# Side-chain requirements of a nanobody directed at a DUF2642 protein

The target is a DUF2642 domain-containing protein from Bacillales, or possibly one domain of it: MVSEEQLDQFRVSGVTVRVVRDAMEANDVHGIVVAWDESSVVIRRPSRRVVKLSRIYSYAPASEERATPFEDAT

The starting binder is a nanobody: EVQLVESGGGLVQPGGSLRLSCAASGFTFDIWFMAWYRQAPGKGRELVAGILDSGKTFYADSVKGRFTISRDNAKNTLYLQMNSLRPEDTAVYYCAAQLGEGDQPGSTLHWGQGTLVTVSS

The predicted pose of the binder on its target:
Amino acid sequence: MVSEEQLDQFRVSGVTVRVVRDAMEANDVHGIVVAWDESSVVIRRPSRRVVKLSRIYSYAPASEERATPFEDAT
Amino acid sequence: EVQLVESGGGLVQPGGSLRLSCAASGFTFDIWFMAWYRQAPGKGRELVAGILDSGKTFYADSVKGRFTISRDNAKNTLYLQMNSLRPEDTAVYYCAAQLGEGDQPGSTLHWGQGTLVTVSS
């Protein structure tokens, strides 16, 4: 799971993150980290709406190579 | 049948306070993520504050230290305490609730009709 330190770095920097939920790139979510708890991360979308997503997903700067949810971790 | 009803808006002088309420009604649900948004005339809608079902809160930088979001989970009622109000806080305030995981088919996003807050001398 993404660490508290990583999430706080994303929040402070305001970097756009890519949230990878599964192998389908079409299901990725892009936005800015605004808050989280032990199970969830809140992302502000470009539409300015916020959405709550599972903390289990991959959260990384959108500029970085897309994480592969099962190719490296399993 | 899920309904969100805001109340508590009105006219207040700069430096004043208001408390907004959002009464949620409908069936019991497993998870509710709730937030307040506002939209000033001629401007885009912006997040003001949010509260997770865990009770964790967050705020837009422009309102930190002045506004407090809170929730009574037993009554499905969301509150926004607004202190030290300024003319730039003038907006229609909307209660919003997300059932389930957002931004996917099967997610549910609910909005109230809004309540007007006017801060003017």
């Amino acid at each position: 799971m993404v660490s508290e330190e990583q999430l706080d770095q994303f929040r402070v920097s305001g970097v756009t993150v890519r949230v990878v939920r599964d192998a389908m790139e079409a299901n990725d979510v892009h936005g800015i980290v605004v808050a989280w708890d032990e199970s969830s991360v809140v992302i502000r979308r470009p539409s300015r709406r916020v959405v709550k997503l599972s903390r289990i997903y991959s959260y990384a700067p959108a500029s970085e190579e897309r994480a592969t949810p099962f190719e490296d971790a399993t | 049948e899920v309904q969100l009803v805001e109340s508590g808006g009105g006219l207040v002088q700069p430096g004043g306070s208001l408390r907004l309420s959002c009464a949620a009604s409908g069936f019991t649900f497993d998870i509710w993520f709730m937030a307040w948004y506002r939209q000033a005339p001629g401007k885009g809608r912006e997040l003001v504050a949010g509260i997770l079902d865990s009770g964790k809160t967050f705020y837009a930088d422009s309102v930190k230290g002045r506004f407090t979001i809170s929730r009574d989970n037993a009554k499905n009622t969301l509150y926004l305490q607004m202190n030290s109000l300024r003319p730039e806080d003038t907006a229609v305030y909307y209660c919003a609730a997300q059932l389930g995981e957002g931004d996917q088919p099967g997610s549910t996003l609910h909005w109230g009709q809004g309540t007007l807050v006017t801060v003017s001398s």

The site lies mainly on the target's β-strands, where Val34, Ala35, Val42 and Val50 offer a hydrophobic surface alongside the charged Asp37, Arg45, Arg49 and Lys52. The nanobody meets it with framework residues and all three binding loops, CDR1, CDR2 and CDR3. Residues are numbered sequentially along each chain, without an antibody numbering scheme.

Every structure here is a prediction, and every outcome is inferred from such structures rather than measured. Each step makes a mutation in the incumbent, the best design up to that point, and is judged against it.

## CDR3 along the target's basic strand

The first step is Gln98→Leu. The binder's glutamine lies against target Lys52 and hydrogen-bonds to its backbone. The variant ranks lower, and the starting design remains the incumbent. No reliable binding arrangement is predicted, so new contacts cannot be assigned, but leucine's inability to form that hydrogen bond is a plausible cause.

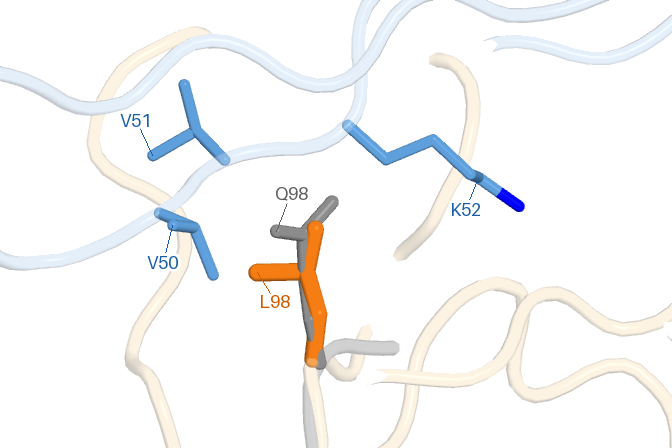
Gln98→Leu overlaid on the earlier pose, with the old side chain in gray, the new one in orange, and target Val50, Val51 and Lys52 in blue. The close-ups each come from a single predicted structure, whose polar contacts are dashed; the text goes by what most predictions agree on, which may be fewer bonds.

Gly106→Asp adds a side chain where the binder has no consistent contact with the target. Predicted affinity rises, and the variant becomes the incumbent. The aspartate only grazes target Arg45, Ser47, Arg49 and Val51, while binder Gln98 gains contact with target Val51, and binder Pro105 with Val29 and Val51. A negative charge probably suits this arginine-rich surface even without close pairing.

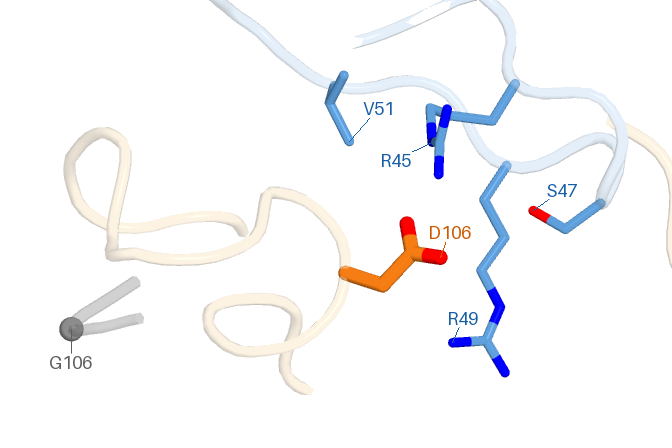
Gly106→Asp near target Arg45, Ser47, Arg49 and Val51, with the old binder overlaid on the new pose.

Pro105→Ser replaces the neighbouring proline, which rests on target Val29, Val51 and Leu53. This design comes out ahead in the prediction and is carried forward. Serine merely brushes target Arg45, but binder Asp106 gains a salt bridge to target Arg49, and binder Gln104 gains hydrogen bonds with the target's Ala26 backbone and Arg45. Removing the rigid ring may let the loop position its other residues better.

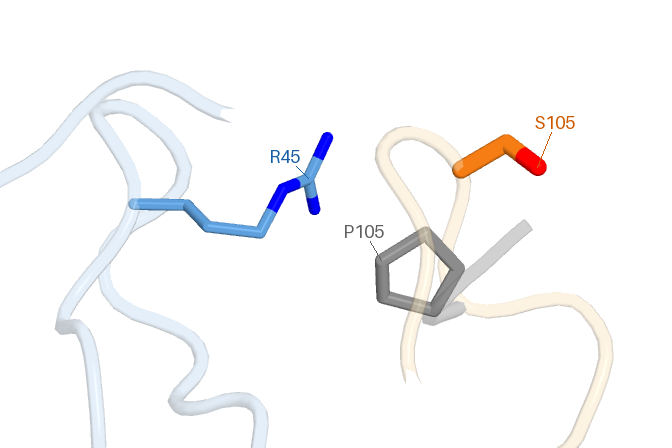
Pro105→Ser near target Arg45, with the old binder overlaid on the new pose.

Asp106→Gly restores the glycine, removing a carboxylate that now forms salt bridges with target Arg45 and Arg49. Predicted affinity falls sharply, so aspartate stays. Glycine makes no lasting contact. Aspartate is thus preferred with either proline or serine beside it, which supports charge complementarity as the explanation.

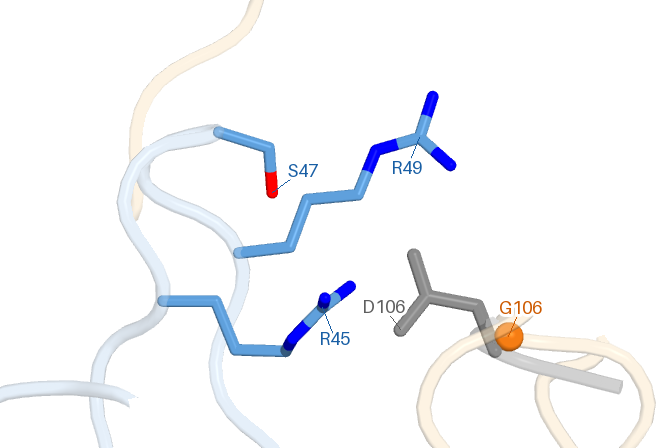
Asp106→Gly with target Arg45, Ser47 and Arg49.

## The valine surface and the surroundings of target Lys52

In CDR2, Phe58→Leu exchanges a ring that covers target Val34, Ala35 and Val42. The ranking is essentially unchanged, and the incumbent keeps phenylalanine. Leucine reaches only Val34, while binder Phe33 picks up contact with target Val42. Either the ring's wider coverage contributes little or Phe33 compensates for its loss.

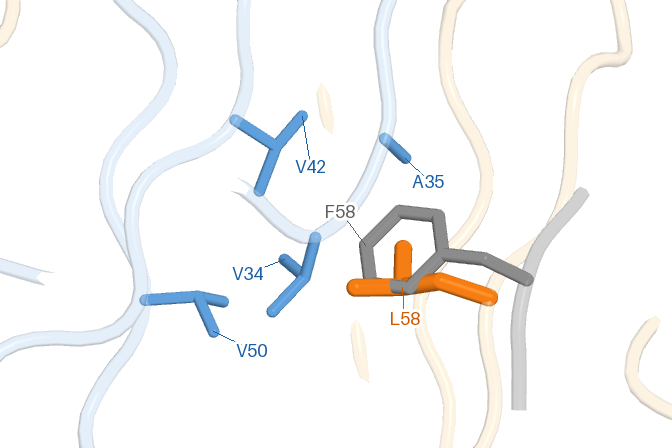
Phe58→Leu with target Val34, Ala35, Val42 and Val50.

Glu101→Tyr alters a CDR3 residue that hydrogen-bonds to target Tyr57. The variant comes out behind in the prediction and is set aside. The new tyrosine lies against target Lys52, Leu53 and Ser54 and hydrogen-bonds to the backbone of target Ser39. These added contacts do not explain the decline, although losing the original bond, or a negative charge near a basic surface, might.

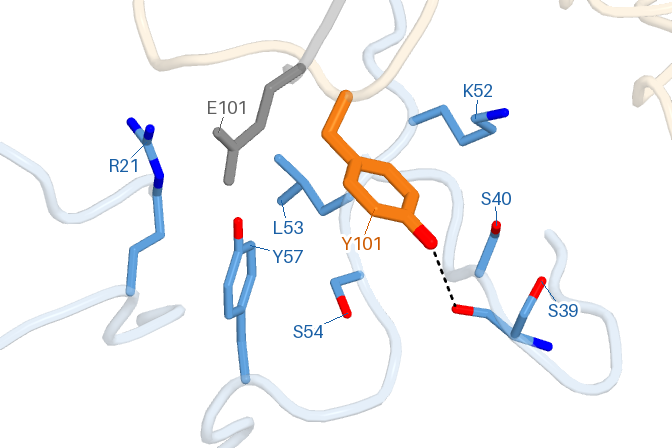
Glu101→Tyr with target Ser39, Lys52, Leu53, Ser54 and Tyr57.

In CDR1, Phe33→Met replaces a ring that sits on target Val50 and Lys52. Methionine ranks higher and joins Ser105 and Asp106 in the incumbent. It keeps both partners and also reaches target Val42 and Val51. Elsewhere, binder Asp106 and Leu109 settle against target Arg49 and binder Gln98 against target Val51, though binder Lys56 loses its hydrogen bond to the backbone of target Trp36. A flexible hydrophobic chain probably follows this surface more closely than a flat ring can.

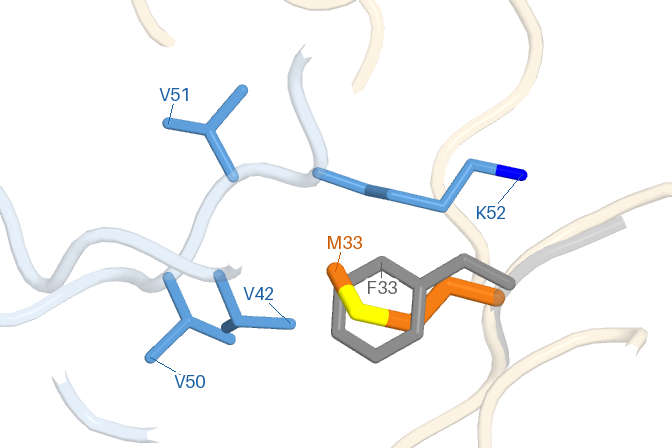
Phe33→Met with target Val42, Val50, Val51 and Lys52.

## The polar patches at target Asn27 and Asp37

Gln104→Ala shortens a CDR3 side chain that hydrogen-bonds to target Arg21, Asn27 and the backbone of Ala26. Predicted affinity holds about level, and glutamine is retained. Alanine keeps only the bond from its own backbone to target Arg45, but its neighbours gain interactions, including a salt bridge from binder Glu101 to target Arg21. The glutamine's hydrogen bonds therefore appear replaceable.

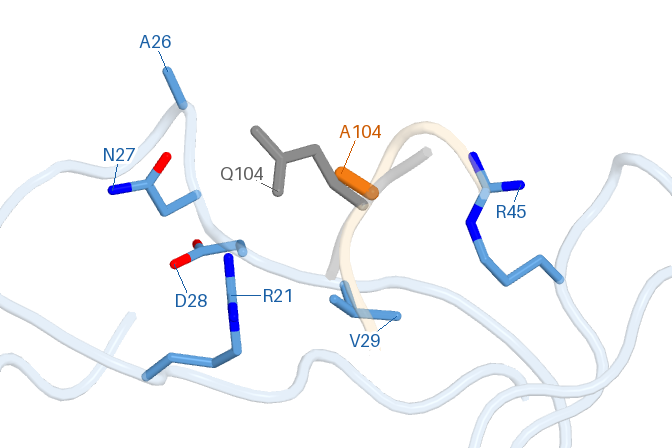
Gln104→Ala with target Arg21, Ala26, Asn27 and Arg45.

Gln104→Leu puts a branched hydrocarbon in place of the same hydrogen-bonding amide. The design ranks far lower and is dropped. Leucine contacts target Arg21 and Val29 and preserves the backbone bond to target Arg45. Since alanine is tolerated, the likely cost lies in fitting nonpolar bulk among polar groups, rather than in losing the amide.

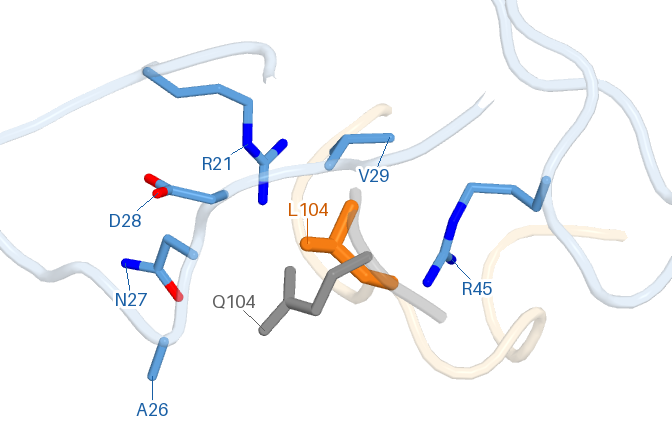
Gln104→Leu with target Arg21, Asn27, Val29 and Arg45.

Leu52→His changes a CDR2 residue nestled against target Asp37, Val42 and Lys52. Predicted affinity falls steeply, leaving the incumbent in place. The variant cannot be positioned on the target with confidence. A flat, polar imidazole may fit poorly where leucine meets valine and, presumably, the aliphatic parts of the charged residues.

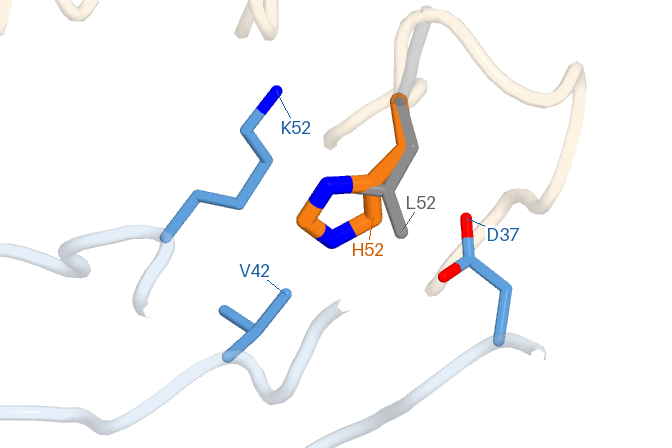
Leu52→His overlaid on the earlier pose, with target Asp37, Val42 and Lys52.

Nearby, Ser54→Phe replaces a small binder residue that touches and hydrogen-bonds to target Asp37. The variant comes out far behind in the prediction and is not kept. Its binding geometry is also uncertain, but phenylalanine lacks the hydroxyl and would probably crowd a carboxylate that favors polar partners.

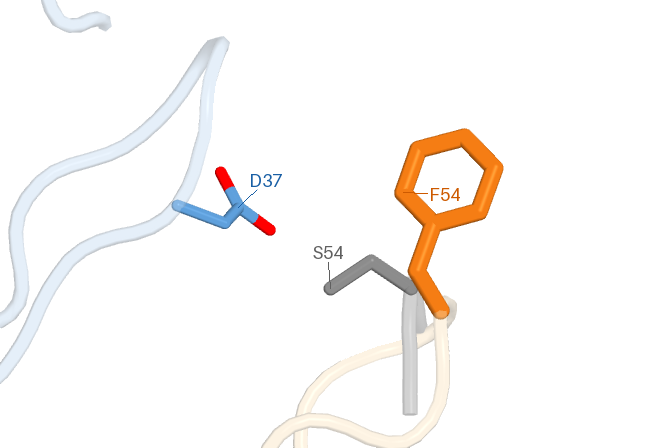
Ser54→Phe overlaid on the earlier pose, with target Asp37.

## CDR3 between target Arg49 and Arg21

Leu109→Val shortens the binder side chain that leans on target Arg49. It ranks much lower, so leucine stays. Valine scarcely reaches the arginine, binder Gln98 loses its packing against target Lys52, and binder Gln104 loses its bond to target Arg21. Leucine's reach and shape may help seat the whole loop.

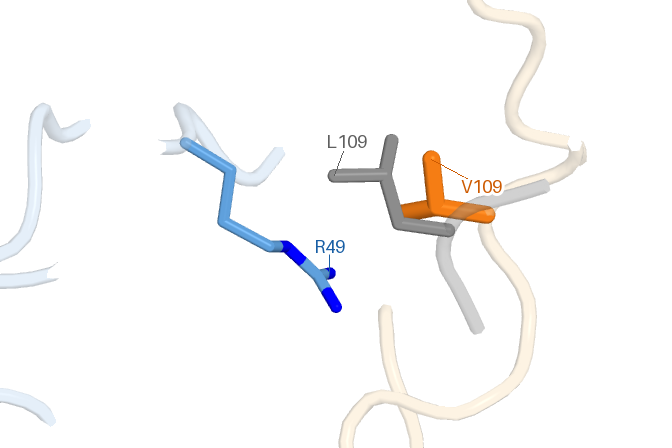
Leu109→Val with target Arg49.

Leu109→Phe places a larger, aromatic residue at the same contact with target Arg49. A large fall in predicted affinity follows, and the incumbent stands. The ring still meets the arginine, but binder Gln104 no longer bonds to target Arg21 or Asn27. Contact alone seems insufficient, perhaps because the extra bulk displaces CDR3.

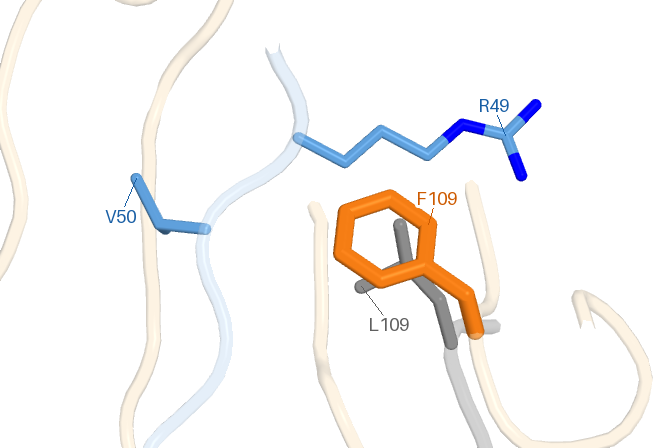
Leu109→Phe with target Arg49 and Val50.

Gln104→Tyr introduces a phenol where glutamine engages target Arg21, Ala26, Asn27 and Arg45. This variant ranks far below the incumbent and is discarded. Tyrosine makes only glancing contact with Arg21 and Asn27, and the backbone bond to target Arg45 disappears. Together with alanine and leucine, it suggests a position that accepts a small or slender polar residue but not a bulky one.

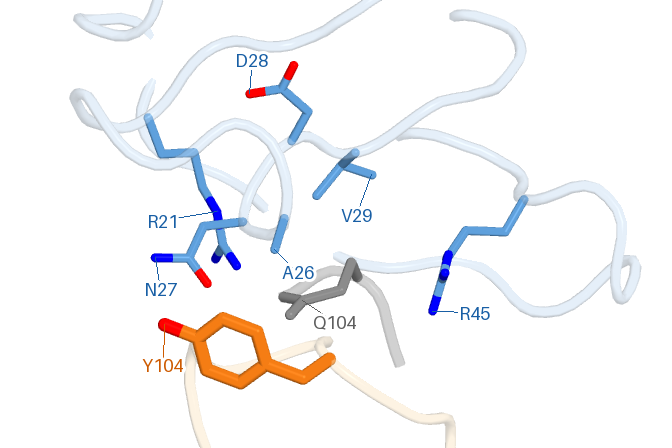
Gln104→Tyr with target Arg21, Ala26, Asn27 and Arg45.

Leu109→Ile keeps the size of the residue against target Arg49 but moves its branch point toward the backbone. In the prediction it comes out far behind, and leucine is again retained. Isoleucine maintains the arginine contact. Binder Gln104 loses its bond to target Asn27, while binder Glu101 and Gly102 gain contacts with target Tyr57 and Lys52, respectively. These shifts do not account for so large an effect, though the valine, phenylalanine and isoleucine results all point to a need for leucine's particular shape.

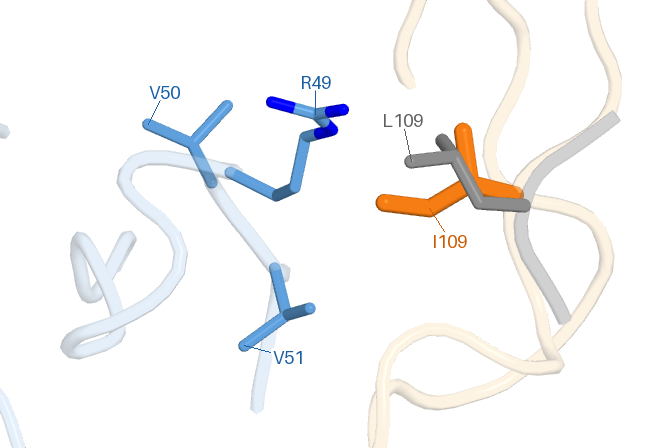
Leu109→Ile with target Arg49, Val50 and Val51.

Ser105→Leu enlarges a binder residue that only skims target Arg45. Predicted affinity falls, and serine remains. Leucine fits against target Val29, Arg45 and Val51, but binder Gln104 loses its bonds to target Arg21 and Ala26. Like proline, leucine touches more of the target than serine yet ranks lower, suggesting that packing here holds the loop in a less favorable conformation.

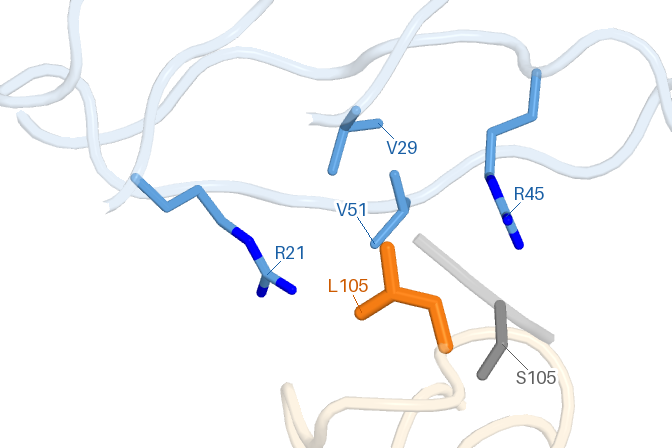
Ser105→Leu with target Arg21, Val29, Arg45 and Val51.

## The strand surface around target Val50

Phe58→Tyr adds a hydroxyl to the binder ring, which now spans target Val34, Ala35, Val42 and Val50. The variant ranks lower and is not adopted. Tyrosine has the same partners, although binder Gln104 loses its hold on target Asn27. The local contacts offer no explanation. Given that leucine is tolerated in an earlier incumbent, one possibility is the cost of a polar group on a nonpolar patch.

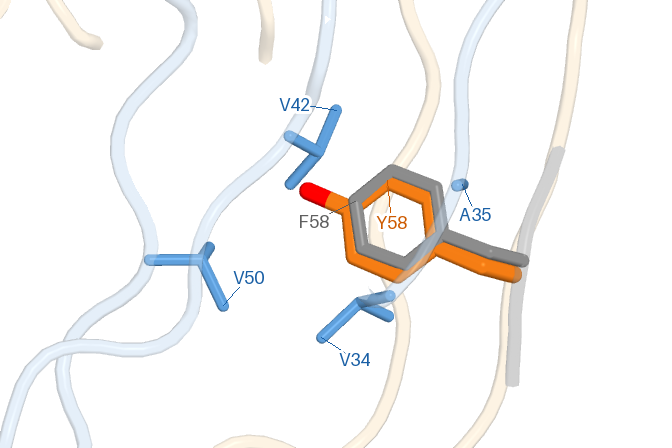
Phe58→Tyr with target Val34, Ala35, Val42 and Val50.

Gln98→Asp puts a shorter, charged side chain where glutamine lies along target Val51 and Lys52 and bonds to the lysine's backbone. Predicted affinity falls a long way, so glutamine is kept. Aspartate retains a hydrogen bond to that backbone but loses the packing, and binder Gln104 trades its bonds with target Arg21 and Asn27 for one to the Asp28 backbone. Read alongside the leucine variant, this suggests that both glutamine's length and its neutral amide matter.

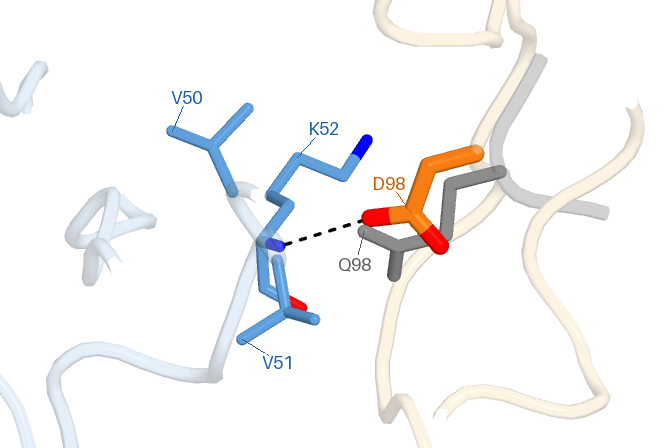
Gln98→Asp with target Val50, Val51 and Lys52.

Met33→Ala trims to a methyl group the binder side chain that stretches across target Val42, Val50, Val51 and Lys52. The design ranks far lower, and methionine stays. No dependable model of the complex emerges, but alanine would be expected to leave a gap over the hydrophobic surface.

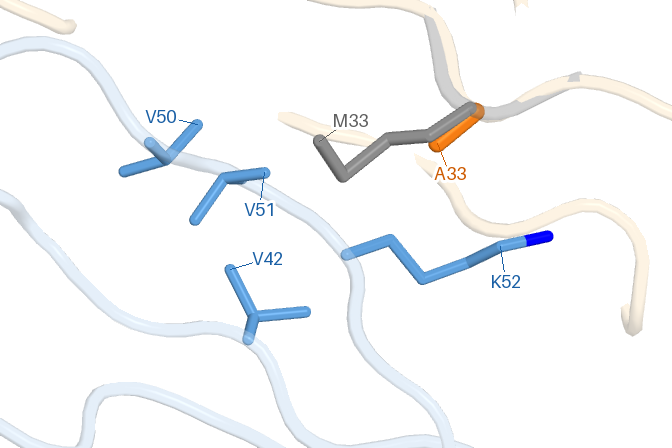
Met33→Ala overlaid on the earlier pose, with target Val42, Val50, Val51 and Lys52.

## The interface as a whole

The best design of the series carries Phe33→Met/Pro105→Ser/Gly106→Asp. It ranks far higher than the start, and its interface is predicted with confidence.

Its sequence is: EVQLVESGGGLVQPGGSLRLSCAASGFTFDIWMMAWYRQAPGKGRELVAGILDSGKTFYADSVKGRFTISRDNAKNTLYLQMNSLRPEDTAVYYCAAQLGEGDQSDSTLHWGQGTLVTVSS

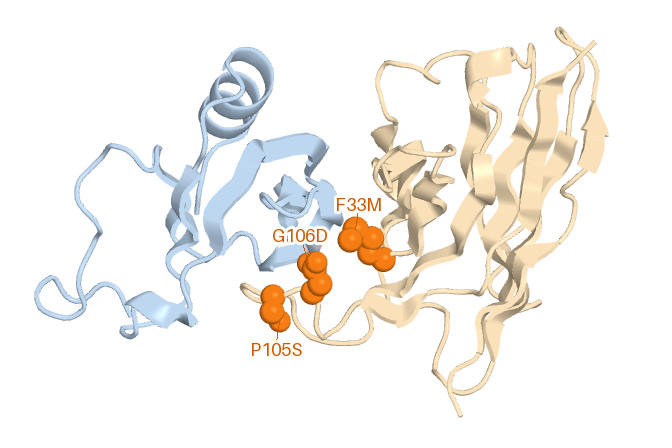
The final complex, with the target in pale blue, the binder in pale orange and the side chains that differ from the start as orange spheres.

Over the target's valines, the predictions favor hydrophobic binder residues of the appropriate shape: a long, flexible methionine at 33, leucine at 52, and phenylalanine or leucine at 58. Beside them, they favor a small hydrogen-bond donor at 54 for target Asp37, and glutamine at 98 for the backbone of target Lys52. Binder framework residues Tyr37, Leu47 and Trp111 also contact target Arg49 or Val50, but their contribution is untested.

At the target's arginines, the preferred CDR3 has an acidic residue at 106, a small serine at 105 and specifically leucine at 109. Glutamate is favored over tyrosine at 101, and either glutamine or alanine serves at 104.

The predictions disfavor bulky residues at binder positions 54, 104 and 105, proline at 105, polar rings at 52 and 58, and shortened side chains at 33, 98, 106 and 109. Extra contacts alone do not reliably raise predicted affinity on this target, where the fit and charge of each side chain appear to matter more.